Researcher: The target is the PRC-barrel domain-containing protein from Actinomycetota.
Target sequence: MTAVELLNRRVVLDGIELGRVVDVILDETGERPVGFDVLCGDGSHRFLPYAIALIGGEQVEVGSPFALLERDQLDFYRRHGRALRS
Starting binder, a nanobody numbered sequentially from its first residue: QVQLVETGGGLVQTGGSLRLSCKASGRTIGIIYMGWFRQAPGKERDFVAKISWRVGRTTYADSVKGRFTISRDNASNMVYLLMNNLKPEDTAVYYCAASETVFASGVRPEDYQYWGQGTQVTVSS

Predicted structure:
Amino acid sequence: MTAVELLNRRVVLDGIELGRVVDVILDETGERPVGFDVLCGDGSHRFLPYAIALIGGEQVEVGSPFALLERDQLDFYRRHGRALRS
Amino acid sequence: QVQLVETGGGLVQTGGSLRLSCKASGRTIGIIYMGWFRQAPGKERDFVAKISWRVGRTTYADSVKGRFTISRDNASNMVYLLMNNLKPEDTAVYYCAASETVFASGVRPEDYQYWGQGTQVTVSS
Repeated sequence: MTAVELLNRRVVLDGIELGRVVDVILDETGERPVGFDVLCGDGSHRFLPYAIALIGGEQVEVGSPFALLERDQLDFYRRHGRALRS
Repeated sequence: QVQLVETGGGLVQTGGSLRLSCKASGRTIGIIYMGWFRQAPGKERDFVAKISWRVGRTTYADSVKGRFTISRDNASNMVYLLMNNLKPEDTAVYYCAASETVFASGVRPEDYQYWGQGTQVTVSS
């Protein structure tokens, strides 16, 4: 699996698009995904942890709107790792 | 969609030094790590060194550790392999490689999607 394949994928809950993947956040080694920067319909950026995302062939599925964490979690993971687009 | 071009190969005496360069071009946003491999006549393509593209974390084969240094310059999309204290057994075609694969060790040729044409390094006794 490549990280670039995940860019621009829809993030979906029960068939409803919550947002789109606009970046992949890698861990401190720069080699392993820890989650996604998701641009939501309200214009906010939220963090989707890799461990709870269901990655299909065409979209990323979540089981709950609470899977999308607030901006301060996104900022934490960006600081402690590396964004693909950095 | 990533093109890699190696330069810097040549003939060098035992104990000598040589620096290989690799220029990455094209759609490089997807690169996770880059590496060097080498292939001697009649042998498999062997891992030499790997560097994480964004962090600069390095991994070396045991046979070159302490003698070879991999480095990168992301501003110019360059990766280098500085080879010191060269030995005849270092003689091989050296290949630059790039990987977009996540969750792989990066020490096997199968982990890499993009390869340069290779540059010959010959170490005379």
Structures and binding effects alike are computed, read from how a structure prediction model scores the interface, and none is measured.

Researcher: Take the variant R54→G/F103→L. In the parent, R54 in CDR2 packs on the target's R82 and L84, and its side chain hydrogen-bonds to the backbone of L84. F103 in CDR3 packs on the target's M1, R32, P33 and Y50. What happens?

Modeller: The variant is predicted to destabilize the complex strongly. The model finds no reliable placement for it, so there are no new contacts to read. Glycine has no side chain with which to replace arginine's reach, which may be part of the problem, but the two replacements can't be separated here. The parent stays; only a variant with better predicted binding takes its place.

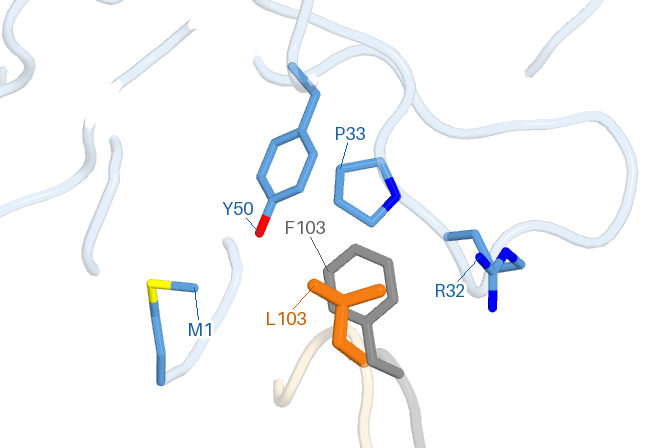
F103→L, with the old side chain in gray, the new one in orange and the target's M1, R32, P33 and Y50 in blue. Each close-up shows one of several predicted models, with close polar atoms joined by dashes; the text follows the consensus of the predictions, so the two can differ.

Researcher: Now a single replacement, I32→F. I32 is in CDR1 and packs on the target's E31. Does a larger hydrophobic side chain suit that spot?

Modeller: Predicted binding is greatly reduced, and the binder's position becomes too uncertain to interpret. Phenylalanine is as greasy as isoleucine but bulkier, so a lack of room is the likelier explanation.

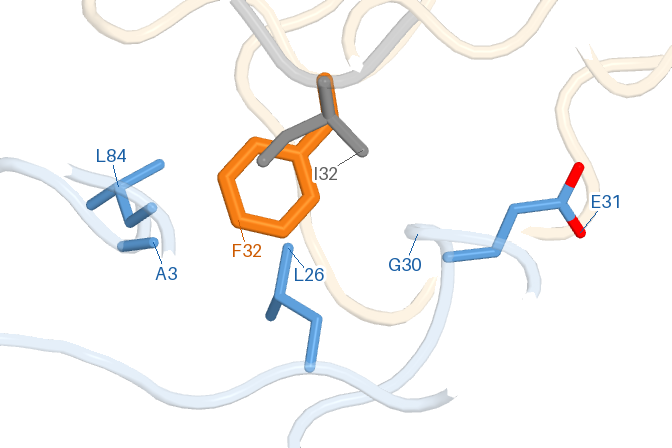
I32→F beside the target's A3, L26, G30, E31 and L84.

Researcher: What about I32→N/V102→L? I32 touches E31, as before. V102, in CDR3, packs on the target's M1, A3 and P33 and shares a backbone-to-backbone hydrogen bond with M1.

Modeller: This variant, too, is predicted to destabilize the complex by a wide margin, with no dependable pose. Asparagine swaps a greasy side chain for a polar one, which may be poorly suited to position 32. Leucine is a much milder change, but this pair alone can't assign the blame.

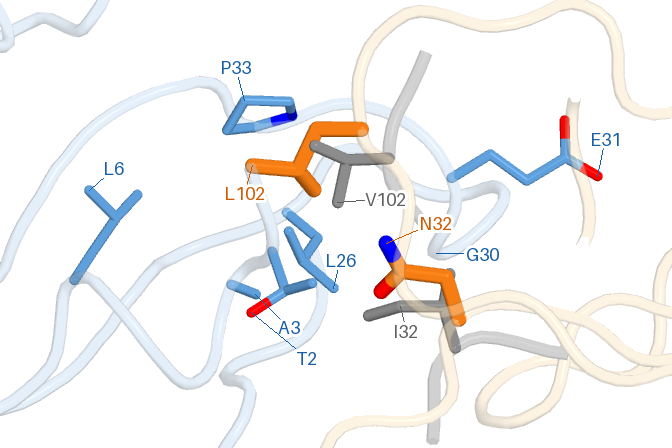
I32→N and V102→L near the target's T2, A3, L6, L26, G30, E31 and P33.

Researcher: V102→L also appears in R54→I/V102→L. R54 still has its contacts with the target's R82 and L84, and V102 its contacts with M1, A3 and P33. How does this one do?

Modeller: Predicted binding falls sharply, and again the interface can't be read with confidence. Isoleucine can't keep arginine's charge or its side-chain hydrogen bond to L84, a plausible cause, though V102→L changes at the same time.

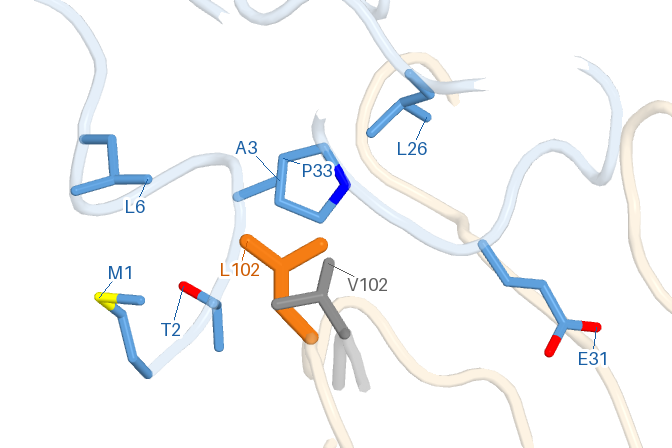
V102→L near the target's M1, T2, A3, L6, L26, E31 and P33.

Researcher: Consider F103→S alone. The phenylalanine packs on four target residues, M1, R32, P33 and Y50, and serine is small and polar. What does that cost?

Modeller: Predicted binding is essentially unchanged, so the parent stays. The packing disappears, and S103 instead forms a backbone-to-backbone hydrogen bond with the target's E31. That new bond may offset the lost hydrophobic contact.

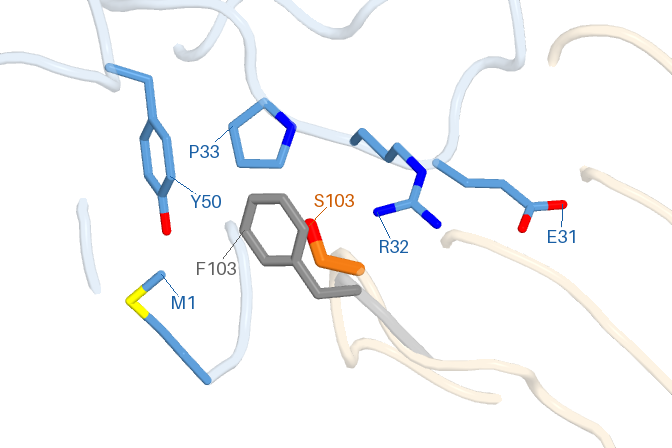
F103→S beside the target's M1, E31, R32, P33 and Y50.

Researcher: Next is T101→R, also in CDR3. T101 only grazes the target's M1. Is there anything to gain there?

Modeller: This variant is predicted to stabilize the complex, and it becomes the parent, so R101 is carried forward. R101 makes only slight contact with the target's M1 and T2. Arginine is longer and positively charged, but contacts this light don't really explain the gain.

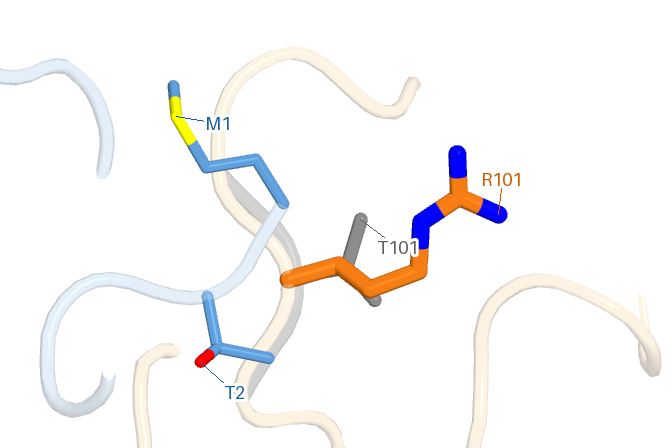
T101→R beside the target's M1 and T2.

Researcher: On that new parent, the variant is I29→K/I32→L, both in CDR1. I29 packs on the target's R85 and I32 on its E31. Does the model accept them?

Modeller: No, predicted binding is much reduced and no trustworthy pose emerges. Lysine at 29 would bring a positive charge towards the target's R85, so repulsion is a reasonable suspicion. Whether I32→L also hurts is left open.

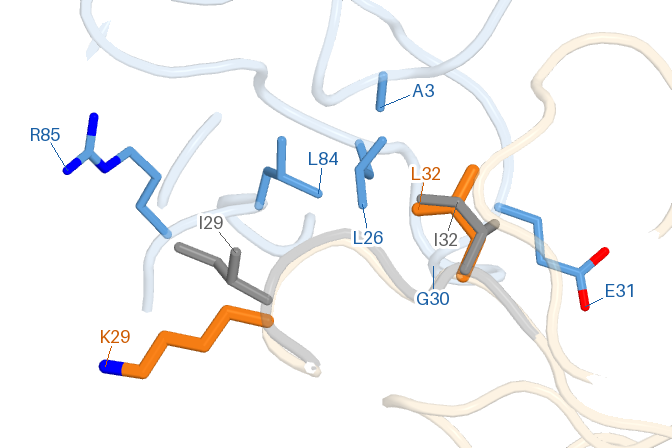
I29→K and I32→L near the target's A3, L26, G30, E31, L84 and R85.

Researcher: Then R54→L/F103→Y. R54 packs on the target's R82 and L84 and bonds through its side chain to the backbone of L84; F103 lies against M1, R32, P33 and Y50.

Modeller: The complex is predicted to be strongly destabilized, though this time the contacts can be read. L54 packs on the target's L26 and R82 but loses L84 and the hydrogen bond. Y103 keeps R32, P33 and Y50, and gains a side-chain hydrogen bond to the backbone of P33 and a backbone-to-backbone one with E31. Since position 103 looks well connected, the loss of arginine's polar contact at 54 is the likelier weakness.

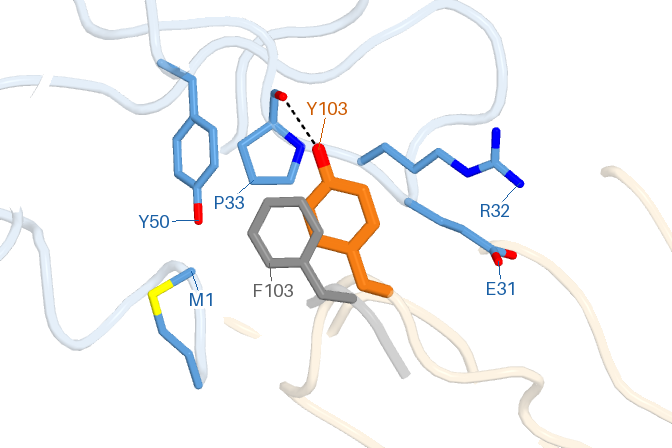
F103→Y beside the target's M1, E31, R32, P33 and Y50.

Researcher: In CDR2, the variant is K50→N/R57→V. K50 forms a salt bridge with the target's E31, and R57 packs on T29. How much do these matter?

Modeller: Together, a great deal: predicted binding drops heavily, and the model no longer places the binder with confidence. Asparagine is uncharged and can't form a salt bridge with E31, which probably contributes. The share due to R57→V is unknown.

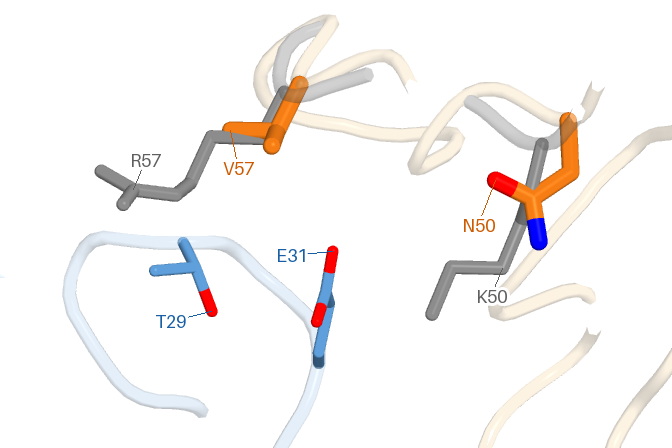
K50→N and R57→V near the target's T29 and E31.

Researcher: What of I29→Y/S52→I? I29 packs on the target's R85. S52, in CDR2, packs on E31 and hydrogen-bonds through its side chain to the backbone of T29.

Modeller: Predicted binding is improved, and both replacements enter the parent. Y29 packs on the target's L7 as well as R85, while I52 gives up the hydrogen bond and packs on G30 and E31. Nearby, R27 now packs on V4, and I32 and R54 on L26, though Y33 lets go of E31. The larger hydrophobic surface may explain the gain, which belongs to the pair.

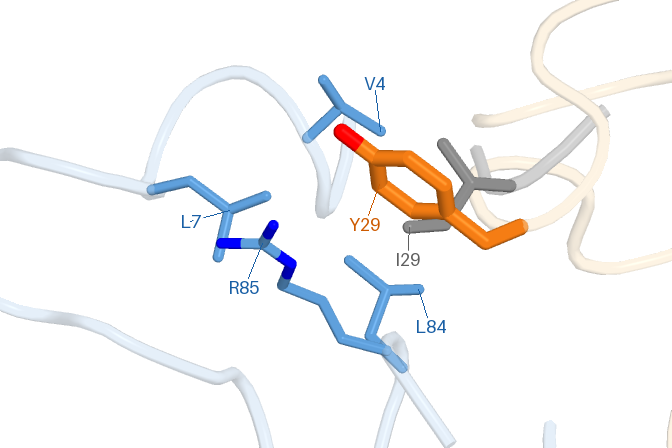
I29→Y beside the target's V4, L7, L84 and R85.

Researcher: Now two CDR3 neighbors, E100→L/R101→M. E100 packs on the target's T2 and has a backbone-to-backbone hydrogen bond with A3; R101 lightly touches M1 and T2.

Modeller: This variant is predicted to destabilize the complex, plainly but less drastically than many others. Both new residues keep the contacts of the old ones. Elsewhere, R27 loses V4 and I32 loses L26 and E31, while Y33 regains E31 and V102 regains A3. Two charges vanish, which may matter more than the local packing.

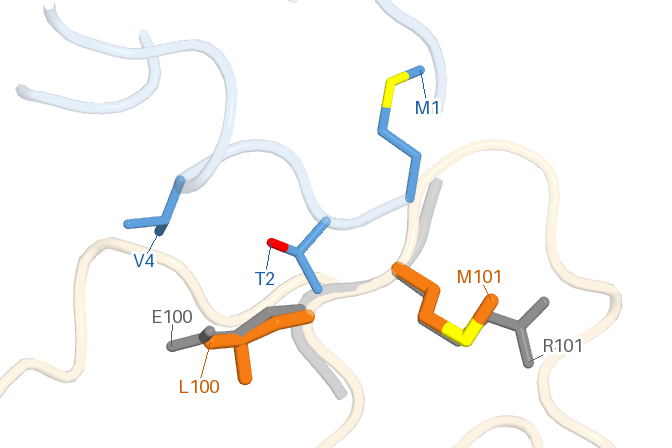
E100→L and R101→M near the target's M1, T2 and V4.

Researcher: Position 103 returns with F103→D. In the current parent, F103 packs on the target's M1, P33 and Y50. Can an acidic residue stand in?

Modeller: It can, as far as the model tells: predicted binding is about the same, and the parent keeps F103. D103 packs only on M1, with a side-chain hydrogen bond to that residue's backbone. V102 also gains contact with A3 and a backbone hydrogen bond to R32, and Y29 reaches L84. New polar contacts may make up for the lost ring.

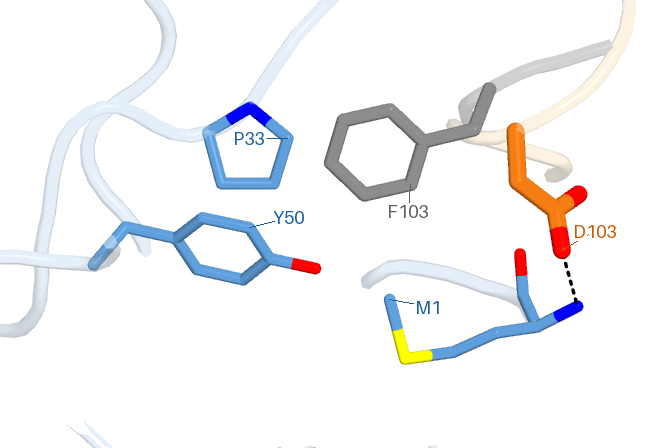
F103→D beside the target's M1, P33 and Y50.

Researcher: And R27→K/I52→F? R27, in CDR1, packs on the target's V4, and I52 packs on G30 and E31.

Modeller: Predicted binding is far weaker, with no pose firm enough to describe. Lysine keeps the positive charge, so the bulkier phenylalanine at 52 is perhaps the greater disturbance, but nothing here isolates it.

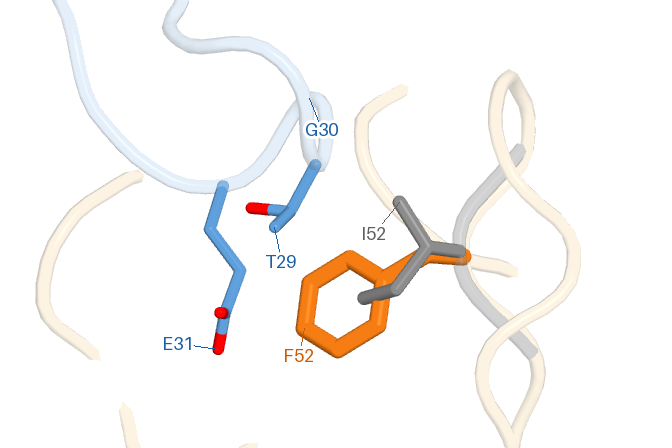
I52→F beside the target's T29, G30 and E31.

Researcher: R27 changes again in R27→V/F103→Y. R27 packs on the target's V4, and F103 on M1, P33 and Y50.

Modeller: The variant is predicted to destabilize the complex severely, and its contacts can't be resolved. Valine is shorter than arginine and uncharged, which may cost something at 27. Tyrosine is close to phenylalanine in shape, yet its part remains unsettled.

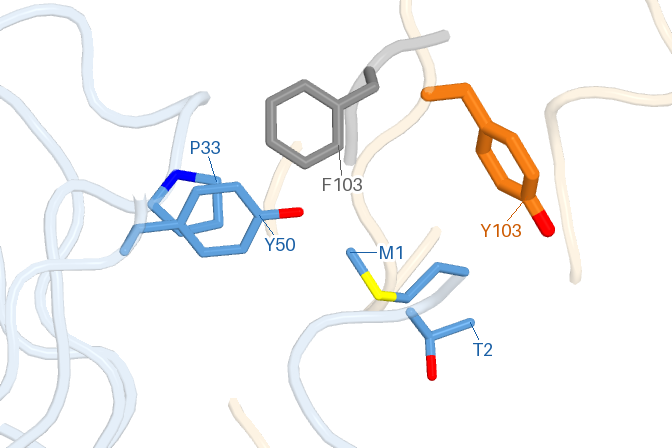
F103→Y, with the variant laid onto the earlier design's pose, near the target's M1, T2, P33 and Y50.

Researcher: Then K50→R/V102→L. K50 now only skims the target's E31. V102 packs on M1 and P33 and keeps its backbone-to-backbone hydrogen bond with M1.

Modeller: This pair is predicted to stabilize the complex, and both replacements join the parent. R50 still just skims E31, keeping the positive charge. L102 holds the bond to M1 and packs on T2 and A3 besides M1 and P33. Y33 regains its packing and hydrogen bond with E31, and Y29 reaches L84; in exchange, I32 loses L26 and E31, and I52 loses G30. Leucine's extra size probably helps, though the gain is shared.

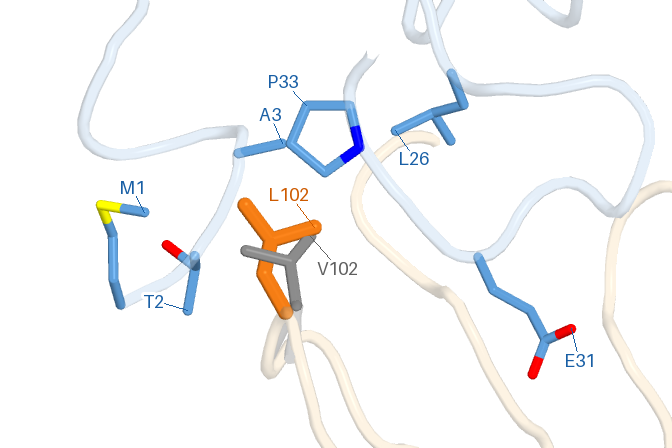
V102→L beside the target's M1, T2, A3, L26, E31 and P33.

Researcher: What does V107→R do? V107 is in CDR3 but has no steady contact with the target.

Modeller: Predicted binding is unchanged, and the parent keeps V107. R107 finds no lasting contact either, so the position probably lies outside the working interface.

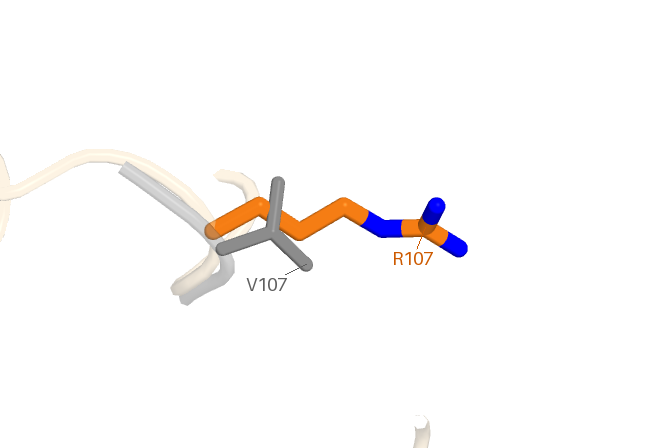
V107→R, with no target residue close enough to be drawn.

Researcher: Try Y29→F/Y33→L. Y29 packs on the target's V4, L7, L84 and R85; Y33 packs on E31 and hydrogen-bonds to it.

Modeller: Predicted binding collapses. F29 loses only V4, whereas L33 has no steady contact with the target at all. L102 also comes away from M1, and I52 regains G30. Leucine can't form the side-chain hydrogen bond to E31, so Y33→L is the stronger suspect.

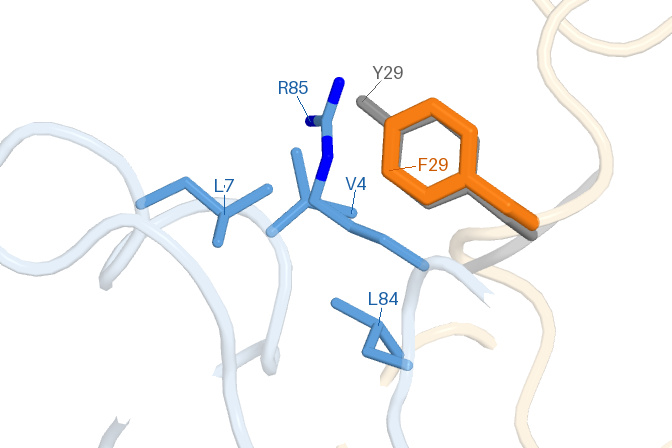
Y29→F beside the target's V4, L7, L84 and R85.

Researcher: Y29 also changes in Y29→I/R57→S. Y29 has the same four neighbors, and R57 barely meets the target's T29.

Modeller: The model sees no real difference in binding, so the parent stands. I29 keeps L84 and R85 but loses V4 and L7, and S57 has no steady contact. I52 regains G30, while R54 loses L26. Isoleucine is still hydrophobic, which may be enough at 29.

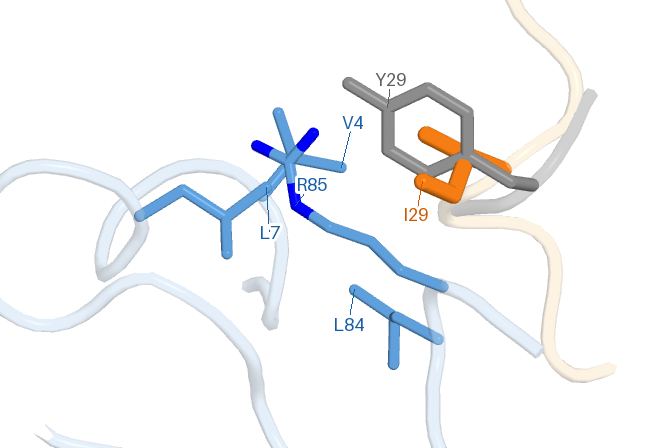
Y29→I beside the target's V4, L7, L84 and R85.

Researcher: And I52→H/R101→I? I52 packs on the target's E31, and R101 lightly touches M1 and T2.

Modeller: That variant is predicted to destabilize the complex strongly, leaving no usable pose. Histidine is more polar than isoleucine, and I101 lacks arginine's charge; either could contribute.

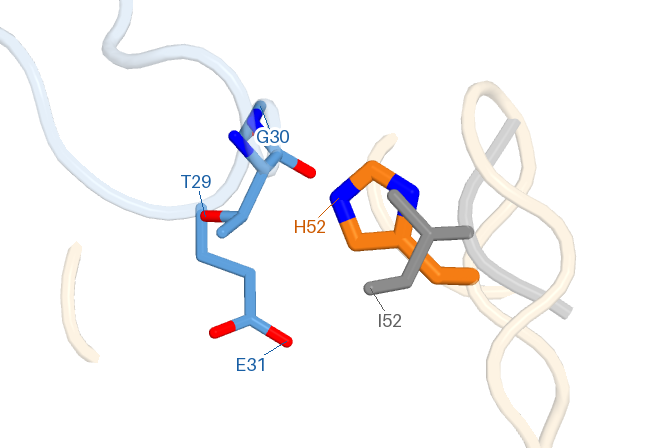
I52→H beside the target's T29, G30 and E31.

Researcher: Which design comes out best overall?

Modeller: The parent as it now stands, with T101→R, I29→Y, S52→I, K50→R and V102→L. Its predicted binding is far better than the starting design's, and its modelled interface is confident.
Final design: QVQLVETGGGLVQTGGSLRLSCKASGRTYGIIYMGWFRQAPGKERDFVARIIWRVGRTTYADSVKGRFTISRDNASNMVYLLMNNLKPEDTAVYYCAASERLFASGVRPEDYQYWGQGTQVTVSS

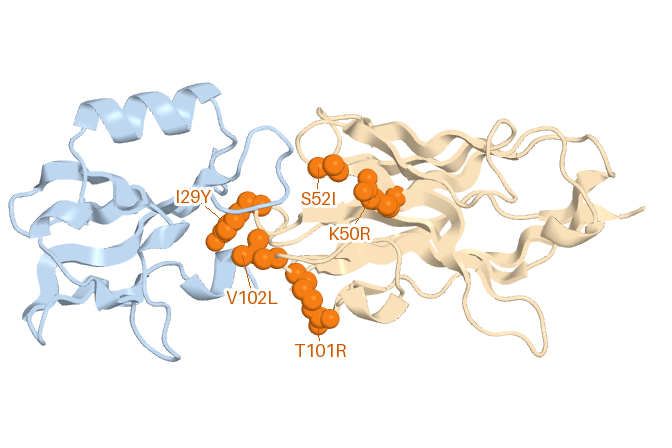
The whole complex, with the target in pale blue, the binder in pale orange and the side chains that differ from the start as orange spheres.

Researcher: So what does this target want from a binder?

Modeller: The predictions favor a hydrophobic residue at 29, facing the target's L84 and R85; tyrosine and isoleucine both serve, while lysine appears only in a failing pair. At 32, isoleucine is best left alone: phenylalanine fails by itself, and asparagine and leucine fail in pairs. Y33 seems worth keeping for E31.

In CDR2, a positive charge at 50 looks useful near E31, and isoleucine suits 52 better than the larger or more polar residues tried, though always in company. R54 deserves protection: glycine, isoleucine and leucine all sit in strongly weakened variants, and arginine holds L84 by packing and a hydrogen bond. R57 looks replaceable, at least by serine.

In CDR3, leucine at 102 fits against M1, T2, A3 and P33, and arginine is favored at 101, for reasons the contacts leave unclear. Position 103 is forgiving, since serine and aspartate each leave predicted binding unchanged. R27 is best kept, with the caution that it changes only in pairs. What to avoid, then, is extra bulk at 32, loss of charge at 50 and trimming R54.